Q: A charged glutamate sits among the mostly hydrophobic helical residues of this site. The target is an Hpt domain-containing protein from Hymenobacter: MLARGRVRQNASAPPAPPTTTTIMVFSSPHPAPEVPLYHFDRLGRLGQNPAVVREIKALFVQLVPGQVRELKLAVEAGEWLAAEQGAHSLKSMFGNLGMDEIVAQLRQVEDLARQGTDQRQQQLIVQAIDHTATVVAQCFTQDLQPAH

The starting binder is a nanobody: DVQLVESGGGLVQPGGSLRLSCAASGRTSDIYTMGWFRQAPGKAREFVVAISDDGRTEDAVSLEGRFTISRDNAKNTVYLQINSLRPEDTAVYYCASTHVRFRYVLLFDFFYQYWGQGTLVTVSS

The predicted pose of the binder on its target:
Amino acid sequence: MLARGRVRQNASAPPAPPTTTTIMVFSSPHPAPEVPLYHFDRLGRLGQNPAVVREIKALFVQLVPGQVRELKLAVEAGEWLAAEQGAHSLKSMFGNLGMDEIVAQLRQVEDLARQGTDQRQQQLIVQAIDHTATVVAQCFTQDLQPAH
Amino acid sequence: DVQLVESGGGLVQPGGSLRLSCAASGRTSDIYTMGWFRQAPGKAREFVVAISDDGRTEDAVSLEGRFTISRDNAKNTVYLQINSLRPEDTAVYYCASTHVRFRYVLLFDFFYQYWGQGTLVTVSS
């Protein structure tokens, strides 16, 4: 089942249809919505509950940037067990957000760390993951702000 | 930090019962939720059951209520009662805990910071 949706963030809006959610256009009238950076469709009915979605966003902000930083440090230090475990752990969170490309990147880091090889490649991948995680955390932080 | 030690695993016959224990030590004042996960050979780790600090429990629907969690706060210990054991319940069972309060996302292993080393349960004749 294709489980993509556009998230609407206002009090009067009906539930978003299961369409593309585009994180990069939340303040711009163009371009048209792109493939979403994240979605909650894999959570099934839980992803349709605003309280659950708010809880996941809050936990992402609280935990994920720090765990990505720990992964970066482990790869930089050649601490391969820690890198493998960190990459493995992060796959679950990003997978729940429908971020399959990052999950594939984390799987690649996990595999390379298990082999103890290609440190520079791992660093580049984790840097890209860090950038995306920062953007998502910024969007979630904004979504969690009280309306005033 | 928090240390978690599981015990009670072993060999049991189909239809039998088993009780696992998980004792927490260290900075236990920060433990809000404790849960059980399991991993069968060659499979992904899966949620079994958890108990939050407000006493609410949640179990995996696919396990048909055969798994029950309870908590002894005086001993910082949780228990997993497994009834009507089946061969597909053969797995390493892991205790996990988190210092972050959740209401809705108890089933996601990512949110648990501390993990035990696991205890093996084998269901076979």

How do they meet?

A: Every structure and binding outcome here is predicted, and none is measured. Numbering runs sequentially along each chain, without an antibody scheme.

That glutamate is target E55, which hydrogen-bonds to the backbone of R103, Y104 and V105 in the binder's CDR3 loop. In the same loop, V100, F102 and F111 gather around target L59, F108 rests on target L43 and N96, D109 hydrogen-bonds to target S92, and F110 lies against a patch that includes target M93.

Q: Does binder mutation F110Y leave binding better or worse than in the starting design?

A: Worse, by prediction. Binder F110 lies against target V64, Q67, S89, L90 and M93, whereas the tyrosine candidate cannot be placed reliably. Tyrosine adds only a hydroxyl, which may be costly to bury in this largely nonpolar patch.

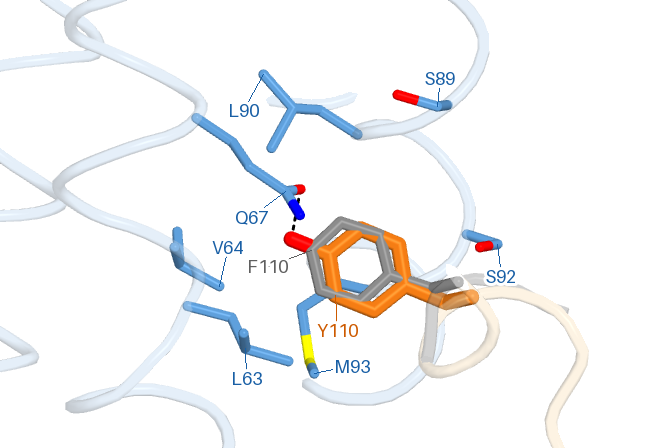
F110Y beside target V64, L90 and M93, with the old side chain gray, the new one orange and target residues blue. The close-ups each come from a single predicted structure, whose polar contacts are dashed; only those that persist from model to model count as bonds in the text.

Q: Do Y104N and F110R together help or harm binding?

A: They harm predicted binding. Binder Y104 normally covers target A51, V52 and E55. This candidate shrinks that ring to an amide and puts a charge at 110, and no dependable pose emerges. Either loss of aromatic packing could be responsible.

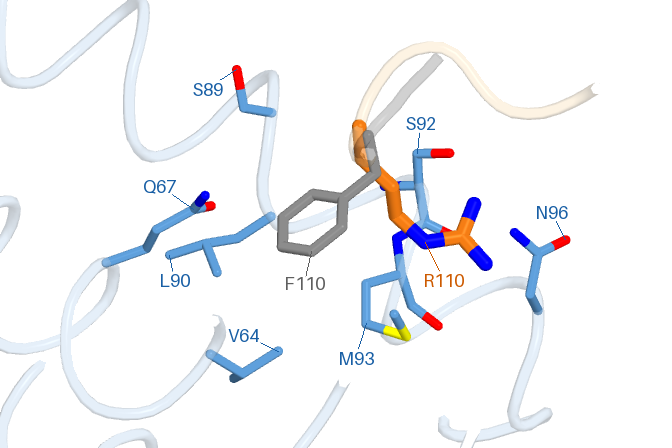
F110R, with the candidate laid onto the earlier pose, near target V64, L90 and M93.

Q: Can L107F out-bind the running best?

A: No, it roughly ties in the predictions. Binder L107 only grazes target L46, while phenylalanine settles against it and the pose shifts. The closer contact brings no clear advantage, so the starting design stays.

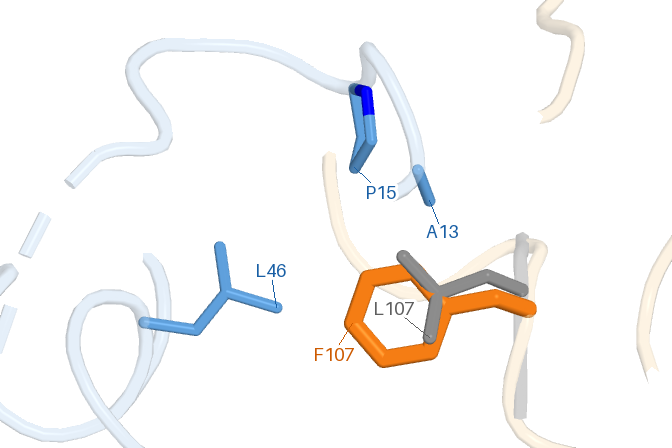
L107F, with the old binder laid onto the new pose, near target A13, P15 and L46.

Q: Is binding enhanced by Y104F with D109S?

A: No, it is predicted to diminish. Binder position 104 keeps its ring but loses the hydroxyl, and the carboxylate that hydrogen-bonds to target S92 gives way to a shorter, neutral serine. The candidate's placement is uncertain, and the two effects cannot be separated.

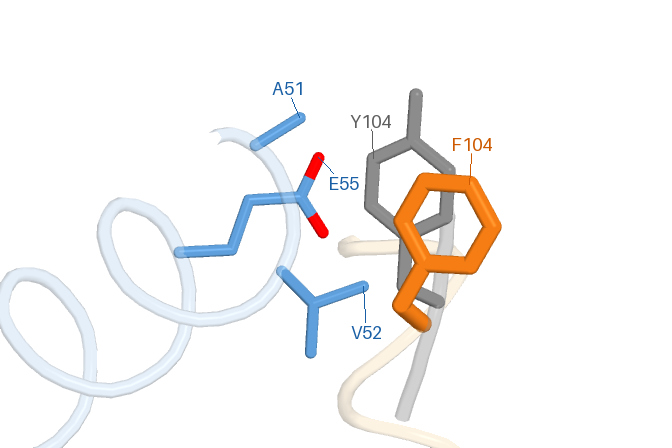
Y104F beside target A51, V52 and E55.

Q: After F110V, does binding go down?

A: Yes, computed binding falls, and no trustworthy pose remains. Valine is hydrophobic too, but probably too short to span the target surface from V64 to M93 as the ring does.

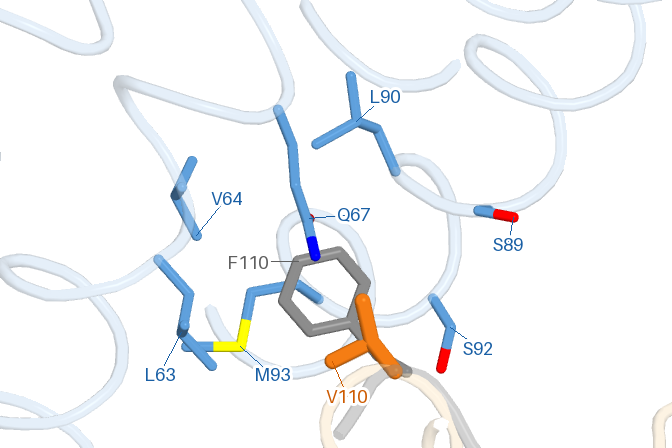
F110V beside target V64, Q67, L90 and M93.

Q: Does F110S come out better or worse than the running best?

A: Worse in modelled binding, again without a settled pose. Small, polar serine can replace little of the ring's packing. Since tyrosine and valine also lose, this position seems to need both bulk and a fully nonpolar side chain.

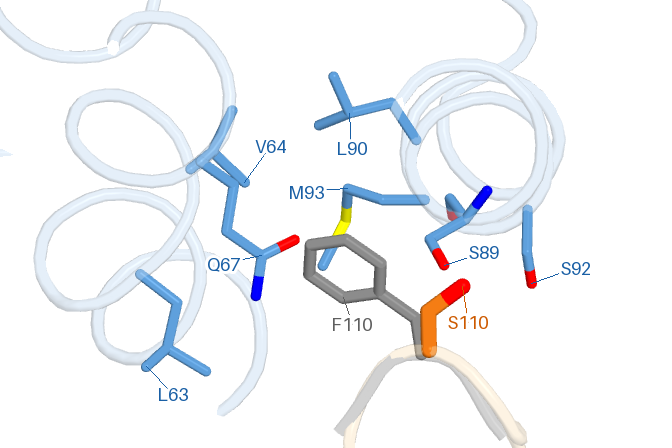
F110S, with the candidate laid onto the earlier pose, near target V64, L90 and M93.

Q: Does R101K with Y104F help or harm?

A: The pair is expected to harm binding. Binder R101 only brushes target E55, while Y104 lies against it. Both mutations are conservative, yet the pose becomes unreliable, and the contacts don't explain why. Y104F recurs in losing pairs, which hints that the hydroxyl matters, but neither pair isolates it.

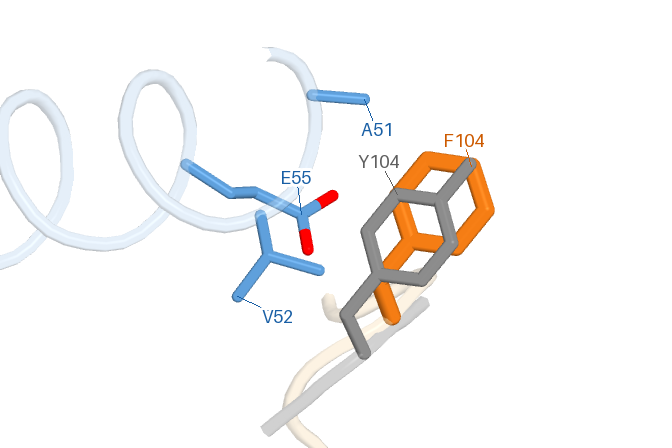
Y104F near target A51, V52 and E55.

Q: Can V100L with L107P out-bind the running best?

A: No, predicted binding is about level. Binder L100 keeps valine's contacts with target L59 and L63 but drops Q62, and P107 rests on target L46. As the pose shifts, binder F102 gains target E55, and binder F108 gains target L46. Binder F110 trades target V64 and Q67 for L59, and binder V105 loses its backbone hydrogen bond to E55. Gains and losses may cancel, and neither mutation is kept.

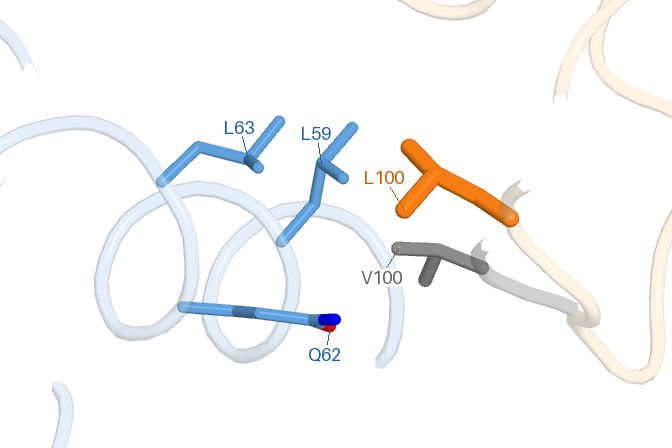
V100L beside target L59, Q62 and L63.

Q: Do Y104W and F111R enhance binding?

A: No, they weaken it in the predictions, leaving no convincing pose. Binder F111 sits against target L59, L63 and M93, an oily setting that probably suits arginine poorly. The larger ring at 104 could also be at fault.

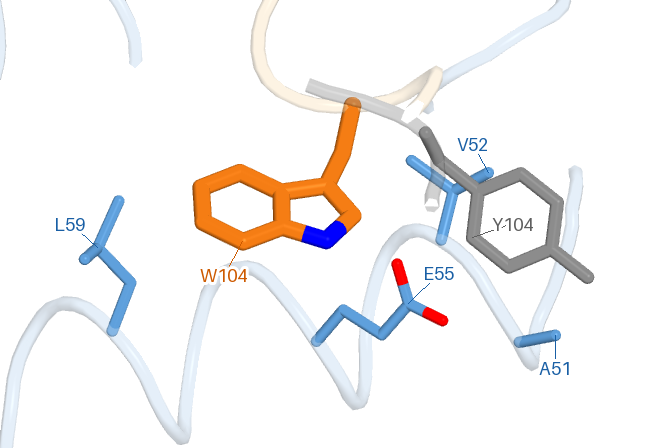
Y104W beside target A51, V52, E55 and L59.

Q: With F102G and R103T, does binding drop?

A: Yes, it is predicted to drop, and the placement is unresolved. Glycine removes the binder ring that rests on target L59. Binder R103 bonds to target E55 through its backbone, which threonine could also do, though a branched side chain may alter the loop's shape. This pair cannot show which matters.

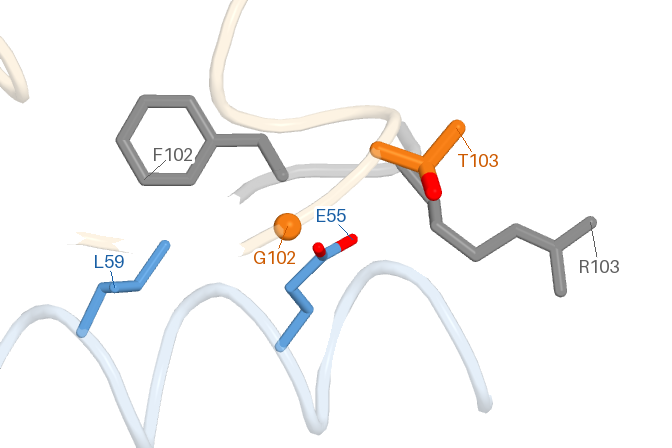
F102G and R103T beside target E55 and L59.

Q: Is Y104N alone better or worse than the running best?

A: Worse in computed binding, with no reliable pose. This isolates binder Y104. Asparagine probably cannot cover target A51 and V52 as the ring does, and that packing may steady the backbone hydrogen bond to target E55. The starting design is still the running best.

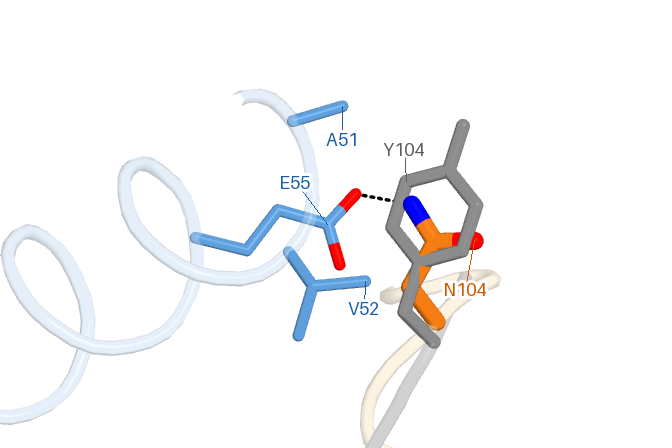
Y104N beside target A51, V52 and E55.

Q: Does F111Y help or harm binding?

A: It helps greatly, by prediction, and becomes the running best. Where binder F111 touches target L59, L63 and M93, Y111 keeps only L59. The pose shifts, bringing binder F102 onto target E55 and A58 and binder F108 onto target L46, while binder F110 leaves target V64, Q67 and S89.

The hydroxyl may disfavor the old nonpolar setting and encourage a different seating of the loop, but the contacts alone don't explain so large a gain. The same mutation loses at neighboring 110, so the two rings need separate rules.

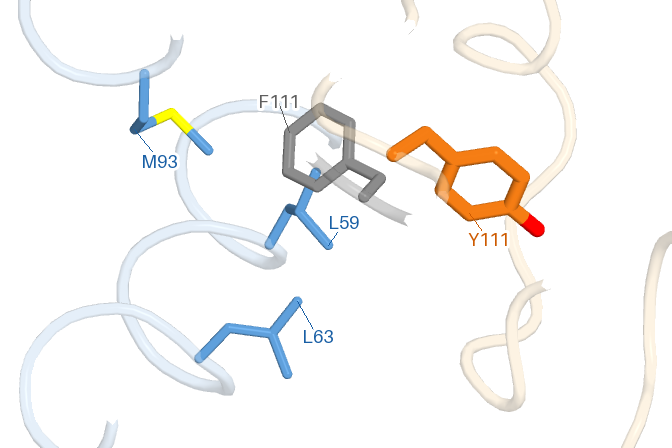
F111Y beside target L59, L63 and M93.

Q: Can adding F102R and V105K out-bind this running best?

A: No, predicted binding falls far short, and the candidate has no credible pose. In the running best, binder F102 lies over target E55, A58 and L59, and binder V105 both touches E55 and bonds to it through the backbone. Positive charges look attractive near a glutamate, but these long, flexible side chains may disrupt that close fit. Neither can be blamed alone.

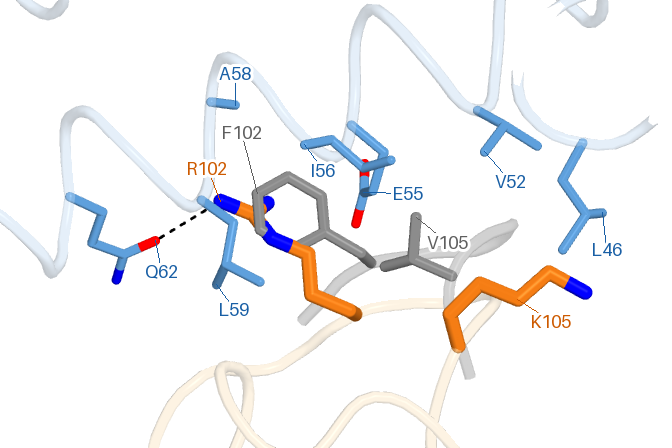
F102R and V105K near target V52, E55, A58 and L59.

Q: If only F102G is added to the running best, does binding go down?

A: No, modelled binding goes up, and the mutation is carried forward. The ring's contacts with target E55, A58 and L59 shrink to a glancing touch on E55, while the pose shifts and binder V105 reaches target L59. Glycine's flexibility may let the loop settle better. The earlier loss with F102G could therefore reflect R103T, or the absence of Y111.

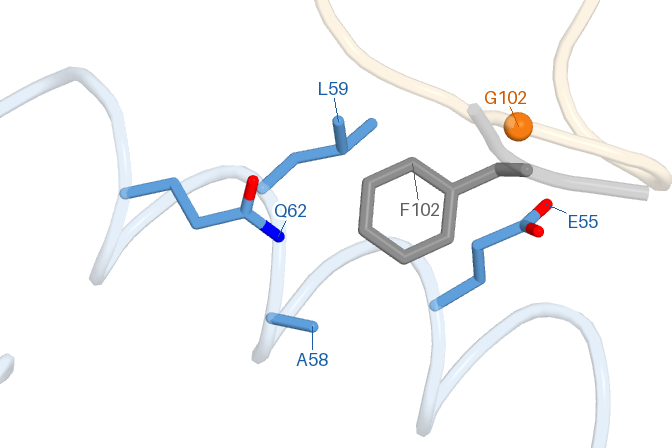
F102G beside target E55, A58, L59 and Q62.

Q: Is binding enhanced by V105I with L107W?

A: Yes, it is predicted to improve, making this the running best. Binder V105 contacts target E55 and L59, whereas I105 lies against target V52 and E55 without the backbone hydrogen bond. Binder W107 rests on target L46, as L107 does by this stage, and the shifted pose brings binder V100 against target Q62. Larger hydrophobic side chains may cover this surface more fully, though the credit belongs to the pair.

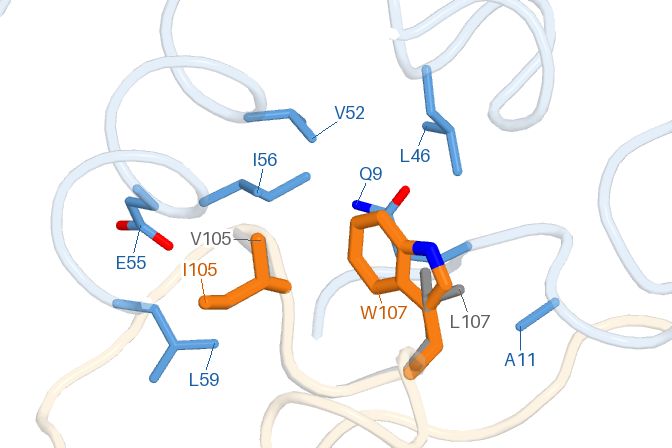
V105I and L107W, with the old binder laid onto the new pose, near target L46, V52, E55 and L59.

Q: Which design is best overall?

A: The one carrying F102G, V105I, L107W and F111Y. It is predicted to bind far better than the start, with a confidently modelled interface: DVQLVESGGGLVQPGGSLRLSCAASGRTSDIYTMGWFRQAPGKAREFVVAISDDGRTEDAVSLEGRFTISRDNAKNTVYLQINSLRPEDTAVYYCASTHVRGRYILWFDFYYQYWGQGTLVTVSS

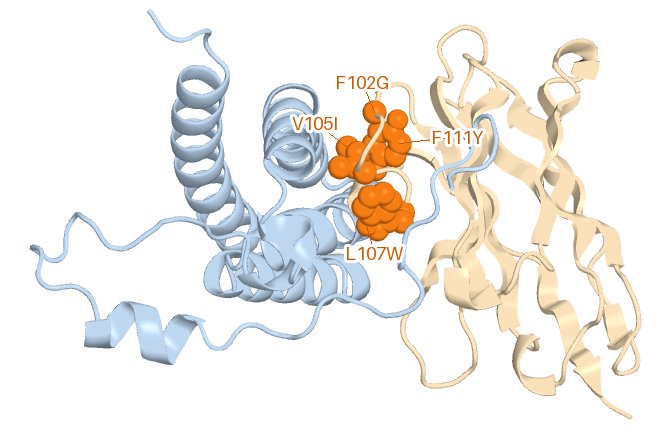
The whole final complex, with the target pale blue, the binder pale orange and side chains that differ from the start as orange spheres.

Q: What does this target want from a binder?

A: The predictions favor a CDR3 that offers backbone hydrogen bonds to target E55, from binder 103 and 104, and covers the surrounding helices with hydrophobic side chains. Single mutations support tyrosine at 104, over target A51 and V52; phenylalanine at 110, finally against target I56, L59, S92, M93 and N96; and tyrosine at 111, on target L59. With Y111 present, glycine beats phenylalanine at 102.

Binder I105 and W107 are favored together, against target V52 and L46 respectively. Binder V100 and Q113 on target L63, F108 on target L43, L46 and V52, and D109 bonded to target S92 complete the interface, though their individual worth is untested.

The predictions discourage shrinking 110 or making it polar, and replacing the ring at 104 with a small amide. New positive charges at 102, 105, 110 or 111 also look risky, although that evidence comes only from paired mutations.